Mutational analysis of a nanobody designed against a bacterial heme-binding protein

Target, a bacterial heme-binding protein: MQVAVAQSVIGWEAATTAVHAAAQHADSLGIRVNIAVVDTGGNLAAFLRMPGAFLHSIDIAIDKAYTAASFGLPTSHWHAALQQESAAVREGIVRRPRFVVFGGGLPIKQADQRIGGIGVSGGSEAQDEACAQAGLAAIGLTL

Starting nanobody (VHH): EVQLVESGGGLVQAGGSLRLSCVASGIIFSKNTLAWYRQPPGNERDWVATIIDVGALYADSVKGRFTVSRDNAKNTLYLQMNSLEPEDTATYYCWDVTLFIWGQGTLVTVSS

Predicted starting complex, target first:
């Protein structure tokens, strides 16, 4: 019996680079956002707030990262994914704490291994997701 | 119009060195997140290195052999490649990650 299992988690230099690149993309779009990276355990690994970003977007960015790390699914995909579930699941799961079902969160994967999640909040869903994609590209990853 | 133009590719023997350049026009690299990617023959593009204004990050396969740098005065991104191996054979692309702009690529061939 294997009592413990080795897991890869995002490193702090990669997490820091991802939030920085996401912020730079947000600046190029003329928006102000919060950006969070969490590891596979849901621990906050990096966070960056652009001054002027909405206060409520702080926790939303963190929860987008958390949701994406937890399920391995971009948060923009939840609408379609929930269409395949019972009404009880659709109505119940969105009431769970920290669950975010709108775009701006992306899983961080390396060679099909989940190592964390990135979340961006403060612009439109499409803008938030584009910023998250810039973060992943900066560390050599894609969805 | 915005263009990124890579240069410095060519044929080199294993163990040799090359320096790639990427010159931007129509934009200023200055504080942008910039990256090098490469596409080996018949394969997908692989990340090589990223530079931000305060540091650089490298793929494990090139760490210690490759160095990314930039010269803001010349609006140019560099990739210094040392101790080249046949596995480094690829088309190398410059990528402005901040603006989502790719260069056209420069071919590097490392012979054994």
């Amino acid at each position: 019996m294997q009592v413990a299992v080795a897991q890869s988690v995002i490193g702090w230099e990669a997490a820091t680079t991802a939030v920085h690149a996401a912020a730079q993309h947000a600046d190029s779009l003329g928006i102000r956002v919060n950006i969070a990276v969490v590891d596979t355990g849901g621990n906050l690994a990096a966070f960056l707030r652009m001054p002027g970003a909405f206060l409520h977007s702080i926790d939303i960015a963190i929860d987008k990262a958390y949701t994406a790390a937890s399920f391995g699914l971009p948060t923009s995909h939840w609408h379609a994914a929930l269409q395949q579930e019972s009404a009880a699941v659709r109505e119940g799961i969105v009431r769970r704490p920290r669950f975010v079902v709108f775009g701006g969160g992306l899983p961080i994967k390396q060679a099909d291994q989940r190592i964390g999640g990135i979340g961006v909040s403060g612009g439109s869903e499409a803008q938030d997701e584009a910023c998250a994609q810039a973060g992943l590209a900066a560390i050599g990853l894609t969805l | 119009e915005v263009q990124l133009v890579e240069s410095g590719g060519g044929l080199v023997q294993a163990g040799g060195s090359l320096r790639l350049s990427c010159v931007a026009s129509g934009i200023i690299f200055s504080k942008n997140t910039l990256a090098w990617y490469r596409q080996p023959p018949g394969n997908e593009r692989d990340w090589v290195a990223t530079i931000i204004d305060v540091g650089a990050l490298y793929a494990d396969s090139v760490k210690g052999r490759f160095t990314v740098s930039r010269d803001n005065a010349k609006n140019t991104l560099y990739l210094q490649m040392n101790s080249l191996e046949p596995e480094d054979t690829a088309t190398y692309y410059c990528w402005d990650v901040t603006l989502f702009i790719w260069g056209q690529g420069t071919l590097v061939t490392v012979s054994s």

The target site is mostly helical. One stretch presents Glu13, Thr17, His20, Ala21, Gln24, His25 and Ser28. Another presents Ala130, Gln133, Ala134, Ala137, Ala138 and Ile139, followed by the loop residues Gly140 and Leu141. The starting nanobody meets this surface with all three CDRs and with framework residues Tyr37 and Trp47. Both chains are numbered sequentially, without an antibody numbering scheme.

All structures and outcomes here come from computation, and no affinity has been measured. Each variant carries one nanobody mutation and is compared with the current lead, initially the starting design.

Leu99 to Glu, in CDR3, is predicted to impair binding. The leucine only grazes the target's Ser28, and the glutamate variant cannot be placed reliably on the target. A negative charge may be unwelcome here, but there are no dependable contacts to show why. The starting design remains the lead.

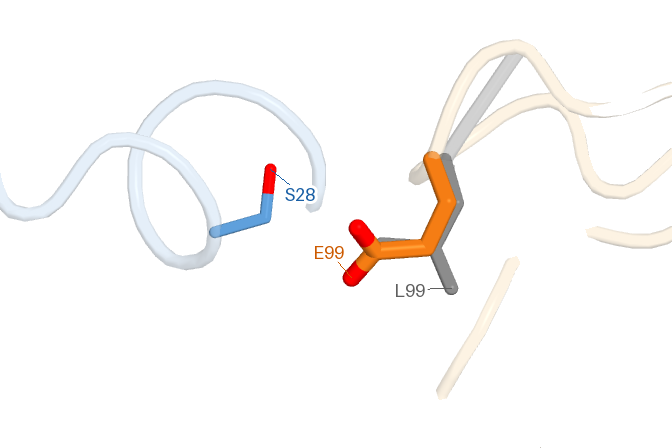
Leu99 to Glu beside Ser28, with the old side chain in gray, the new one in orange and target residues in blue. The close-ups each come from a single predicted structure, whose polar contacts are dashed; the description keeps to bonds found in a majority of the models.

Asn32 to His, in CDR1, is predicted to improve binding and is carried forward. Both side chains make only marginal contact with the target's Gln24. Elsewhere, the nanobody's Thr33 loses its hydrogen bonds to Gln24, and its Val97 loses contact with the target's Ala138. These changes do not explain the gain.

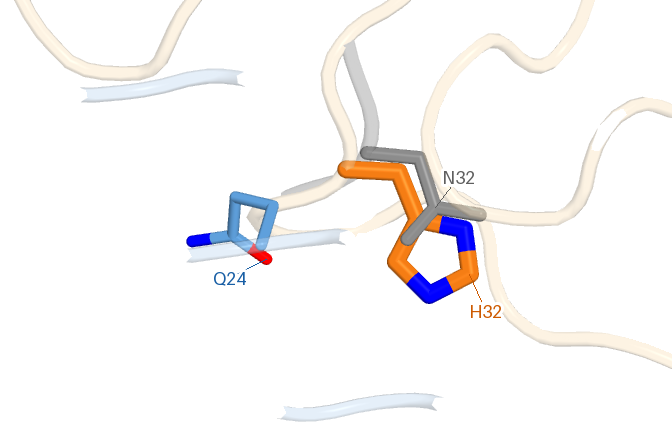
Asn32 to His near the target's Gln24.

With Val97 to Ile, in CDR3, the nanobody is predicted to bind much more tightly. Valine rests against the target's Ala134, whereas isoleucine also reaches Ala137 and Ala138. Alanines offer a low, nonpolar surface, and the extra carbon probably lets the side chain cover it more completely. This variant becomes the current lead.

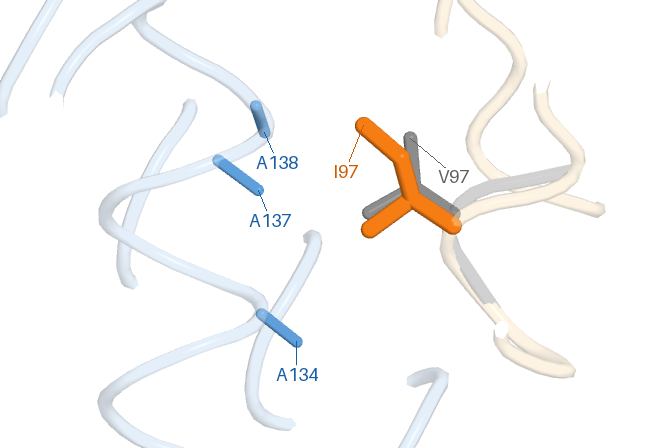
Val97 to Ile with target residues Ala134, Ala137 and Ala138.

Lys31 to Tyr, in CDR1, ranks worse. Either residue forms a hydrogen bond to the target's Gln24 through its backbone, so the aromatic ring adds no contact. The nanobody's Thr98 gains a hydrogen bond to Gln24, which leaves the decline unexplained. Lys31 is kept.

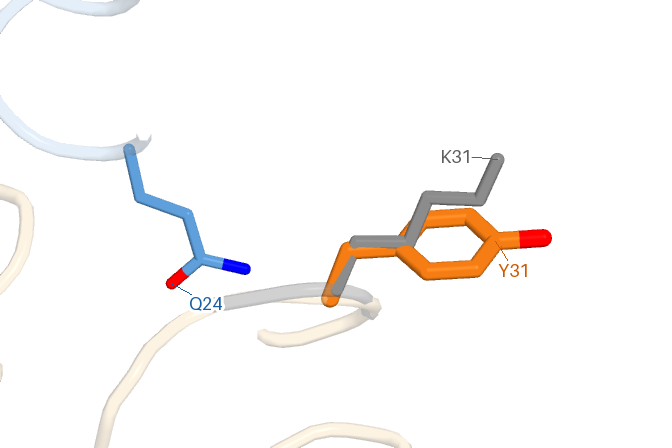
Lys31 to Tyr next to the target's Gln24.

Leu99 to Thr is predicted to be tolerated, ranking about level with the current lead. The faint contact with the target's Ser28 disappears, while the nanobody's Thr33 recovers its hydrogen bonds to Gln24. The leucine side chain therefore seems to contribute little directly, but with no gain from replacing it, the lead is unchanged.

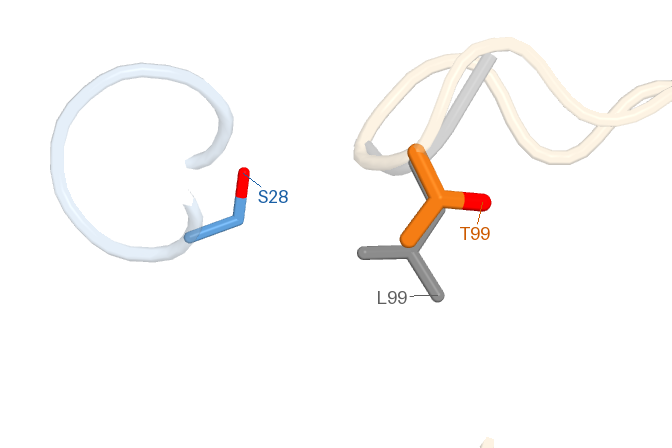
Leu99 to Thr near the target's Ser28.

Thr33 to Leu, in CDR1, is predicted to be strongly damaging. Threonine sits against the target's Ala21, and leucine extends to Gln24 as well. The nanobody's Asp53 and Val54 gain contact with His20, but its Tyr37 loses a hydrogen bond to the Ala137 backbone, Ile52 leaves Thr17, and Ile97 leaves Ala138. The larger side chain appears to shift the nanobody away from useful contacts, and Thr33 stays.

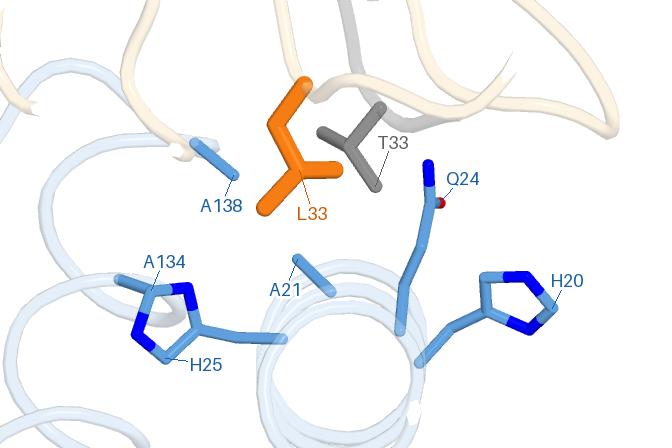
Thr33 to Leu among target residues including His20, Ala21, Gln24 and Ala138.

Leu99 to Pro ranks far worse and is not adopted. In place of a complex with light contact to the target's Ser28, the prediction gives no dependable binding arrangement. Since threonine is tolerated, losing the leucine is unlikely to be the cause. Proline restricts the backbone and lacks an amide hydrogen, so it may distort the loop that holds the nanobody's Ile97 and Thr98.

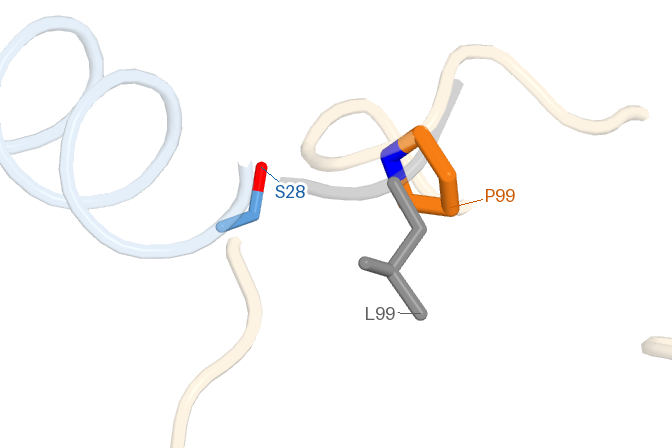
Leu99 to Pro beside the target's Ser28.

Phe100 to Val, in CDR3, leaves predicted binding essentially unchanged. The phenyl ring lies against the target's His25 and Ala134, while valine merely brushes His25. That so much side chain can go at no evident cost suggests these contacts are peripheral. The lead retains Phe100.

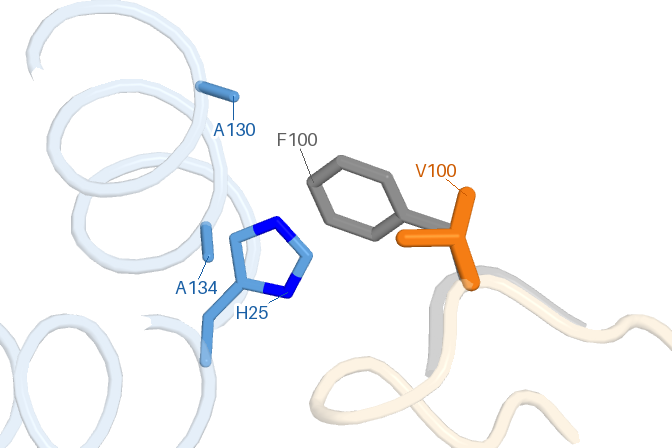
Phe100 to Val with target residues His25, Ala130 and Ala134.

The variant with Ile52 to Val, in CDR2, is predicted to bind more weakly. Isoleucine meets the target's Thr17 and His20, but the shorter valine only skims Thr17. Hydrogen bonds gained from the nanobody's Thr33 and Thr98 to Gln24 do not compensate. The position seems to need the reach of isoleucine, which is retained.

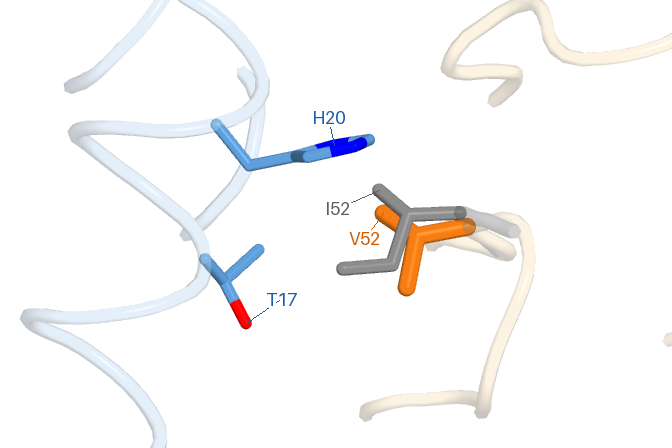
Ile52 to Val opposite the target's Thr17 and His20.

Leu57 to Ile, also in CDR2, is predicted to be advantageous. In the current lead, leucine contacts only the target's Thr17, whereas isoleucine touches Glu13, Thr17 and Ile139. The two side chains are isomers, so the benefit probably comes from shape, with branching nearer the backbone helping to bridge both stretches of the site. Ile57 joins His32 and Ile97 in the lead.

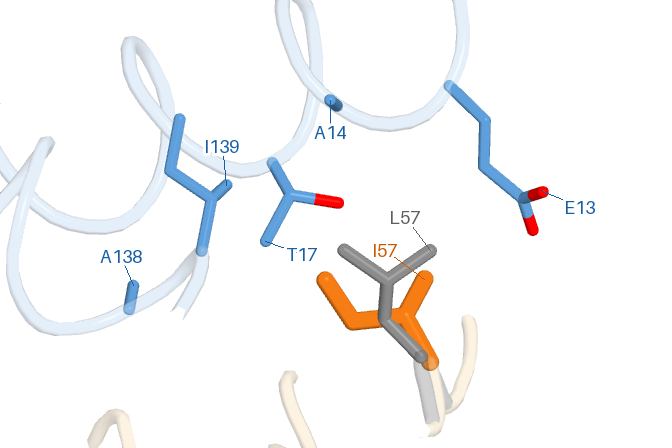
Leu57 to Ile among target residues including Glu13, Thr17 and Ile139.

For Asp53 to Tyr, in CDR2, the prediction is weaker binding. Neither side chain does more than graze the target's His20, and the only gain is between the nanobody's Phe100 and the target's Gln133. The contacts give no clear reason for the result, and Asp53 is kept.

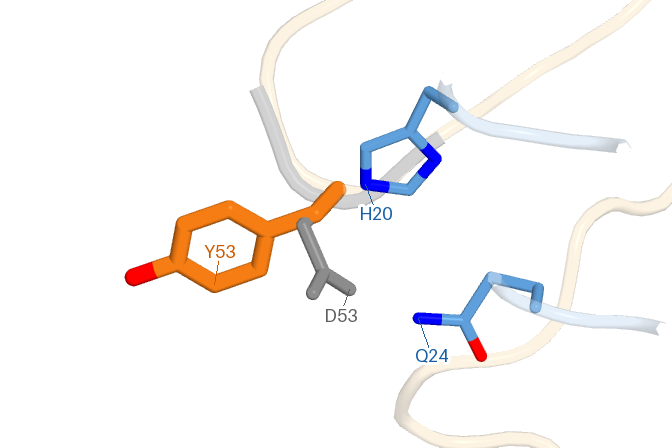
Asp53 to Tyr near the target's His20 and Gln24.

Ile97 to Val, which restores the original residue, is predicted to bind far worse. The side chain withdraws from the target's Ala137 and Ala138 and retains only Ala134. This mirrors the earlier result and indicates that covering the alanine patch still matters with Ile57 present. Ile97 remains in the lead.

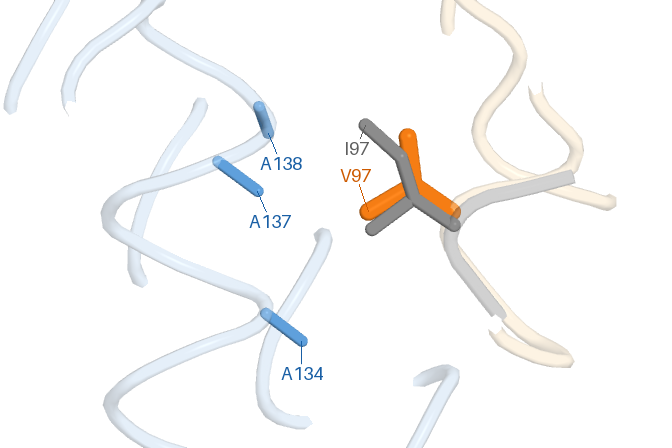
Ile97 to Val against the target's Ala134, Ala137 and Ala138.

Ile52 to Arg is predicted to impair binding severely. Arginine contacts the target's Thr17 and His20 just as isoleucine does, and the nanobody's Thr33 and Thr98 gain hydrogen bonds to Gln24, so lost contacts are not the explanation. A long, charged side chain may be costly to confine where a compact hydrocarbon fits. Together with the valine result, this suggests that both size and nonpolar character matter, and Ile52 stays.

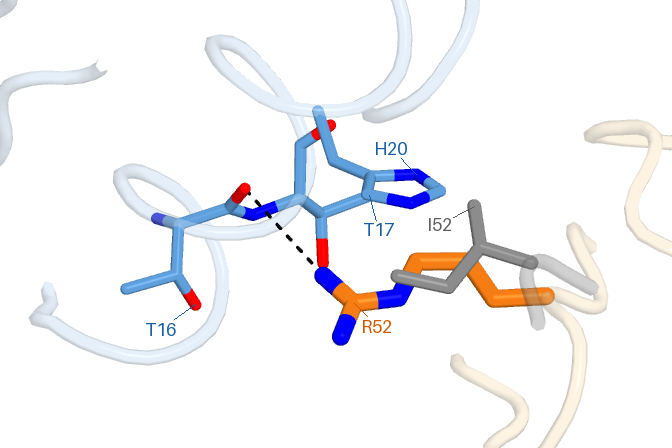
Ile52 to Arg with target residues Thr16, Thr17 and His20.

Thr33 to Ile ranks worse than the current lead and is set aside. Like leucine, isoleucine adds the target's Gln24 to the existing Ala21 contact. The nanobody's Asp53 gains hydrogen bonds to His20 and Gln24, but Tyr37 again loses its bond to the Ala137 backbone, Ile57 leaves Glu13, and Ile97 leaves Ala138. Even with threonine-like branching, added bulk seems to unsettle the surrounding interface.

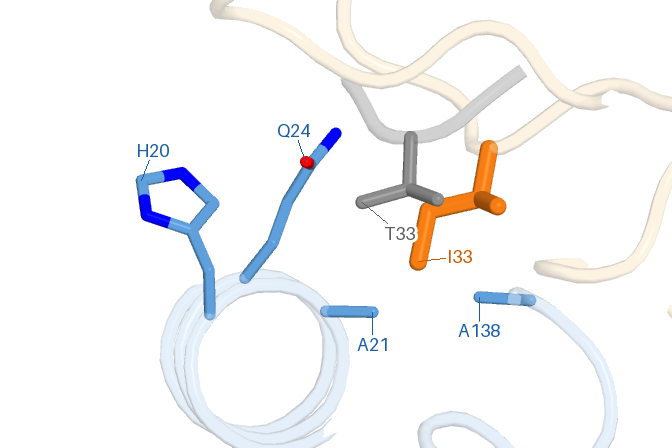
Thr33 to Ile with target residues His20, Ala21, Gln24 and Ala138.

Phe100 to Asp is predicted to be tolerated, with no appreciable change in rank. Aspartate gives up the ring's contacts with the target's His25 and Ala134 and forms no lasting ones of its own, while the nanobody's Trp95 picks up the target's Thr142. As with valine, the ring appears dispensable. The lead stays as it is.

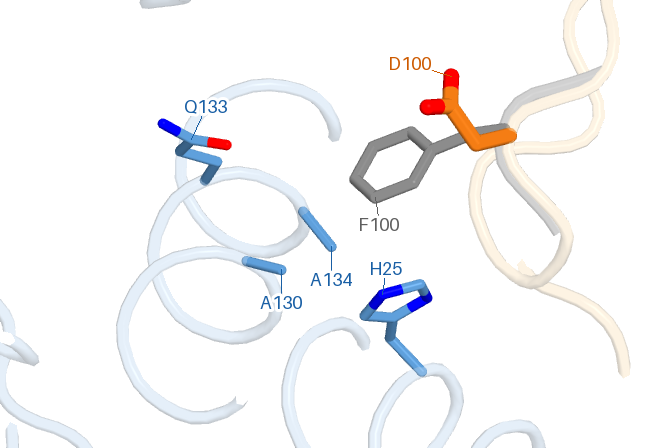
Phe100 to Asp near the target's His25, Ala130, Gln133 and Ala134.

Ile57 to Tyr is predicted to bind much more weakly. Tyrosine keeps the target's Glu13 and Thr17 but loses Ile139. New contacts from the nanobody's Tyr37 to Thr142 and from its Phe100 to Ala130 do not offset this. The large, flat ring probably cannot bridge the site as isoleucine does, and like the lower-ranked leucine it misses Ile139. Ile57 is retained.

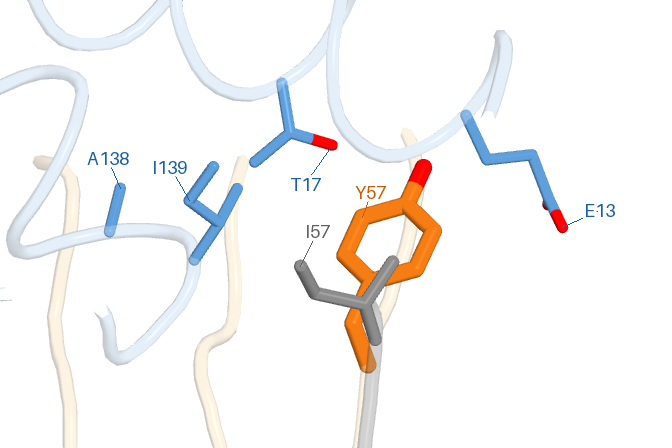
Ile57 to Tyr with target residues Glu13, Thr17, Ala138 and Ile139.

Thr33 to Tyr ranks far worse. Where threonine meets only the target's Ala21, tyrosine spreads over Thr17, His20, Ala21, Gln24 and Ala138 and hydrogen-bonds to His20. The nanobody's Thr98 and Phe100 also gain contacts, but Ile52 loses His20, and Ile57 loses Glu13 and Thr17. The ring seems to win its contacts by displacing CDR2, consistent with limited room at this position. Thr33 is kept.

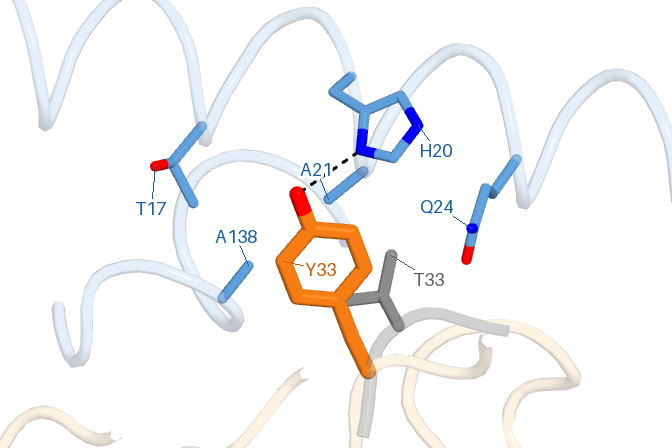
Thr33 to Tyr amid the target's Thr17, His20, Ala21, Gln24 and Ala138.

Ile97 to Met is predicted to be highly damaging, so the lead is unchanged. Isoleucine covers the target's Ala134, Ala137 and Ala138, whereas the methionine variant yields no trustworthy model of the complex. Methionine is also nonpolar, but it is longer, unbranched and more flexible, which suggests that hydrophobicity alone is insufficient here.

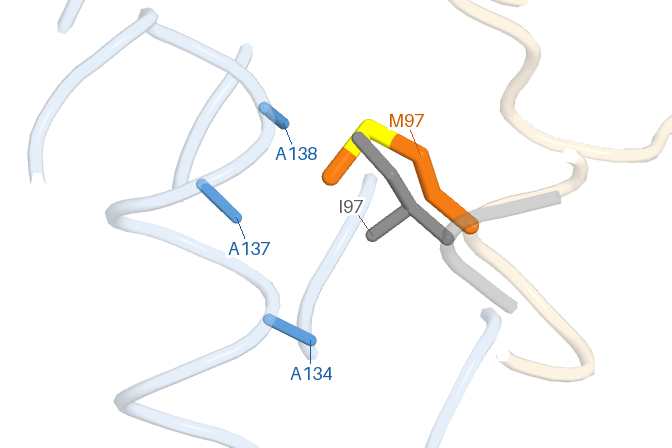
Ile97 to Met at the target's Ala134, Ala137 and Ala138.

The best design overall combines Asn32 to His, Val97 to Ile and Leu57 to Ile. It is predicted to bind far better than the starting nanobody, and its interface is modelled with confidence.

Final nanobody: EVQLVESGGGLVQAGGSLRLSCVASGIIFSKHTLAWYRQPPGNERDWVATIIDVGAIYADSVKGRFTVSRDNAKNTLYLQMNSLEPEDTATYYCWDITLFIWGQGTLVTVSS

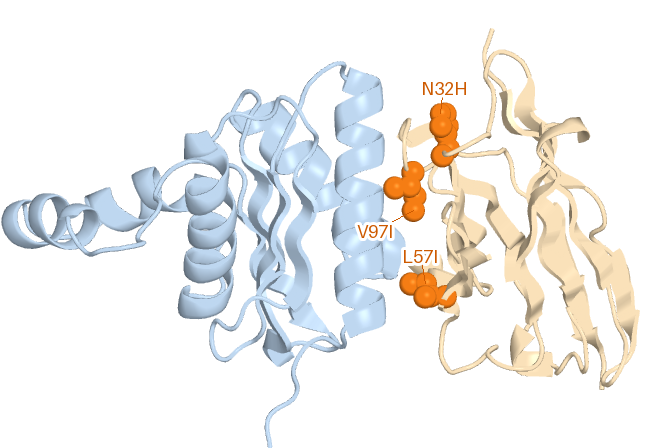
The final complex, with the target in pale blue, the nanobody in pale orange and side chains that differ from the start as orange spheres.

For this target, the predictions favor compact, branched, nonpolar side chains fitted to the helical surface. Isoleucine is the preferred residue tested at nanobody position 97, over the target's Ala134, Ala137 and Ala138; at position 52, against Thr17 and His20; and at position 57, spanning Glu13, Thr17 and Ile139. Position 33, facing Ala21, does best with the small threonine. His32 is favored over asparagine, and Lys31 and Asp53 over tyrosine, for reasons the contacts do not reveal.

The modelled interface also includes nanobody residues that were never varied. Tyr37 and Thr50 hydrogen-bond to the target backbone at Ala137 and Ala138, respectively. Trp47 covers Ile139 and Gly140, Trp95 meets Ala137, and Thr98 forms backbone hydrogen bonds with His25 and Ser28. Position 100 is permissive, accepting valine or aspartate, and position 99 accepts threonine.

The predictions argue against larger residues at 33, valine or arginine at 52, tyrosine at 57, valine or methionine at 97, and glutamate or proline at 99. Extra hydrogen bonds to the target's Gln24 or His20 are no reliable sign of improvement, and added contacts are unfavorable when they come at the expense of the isoleucine packing.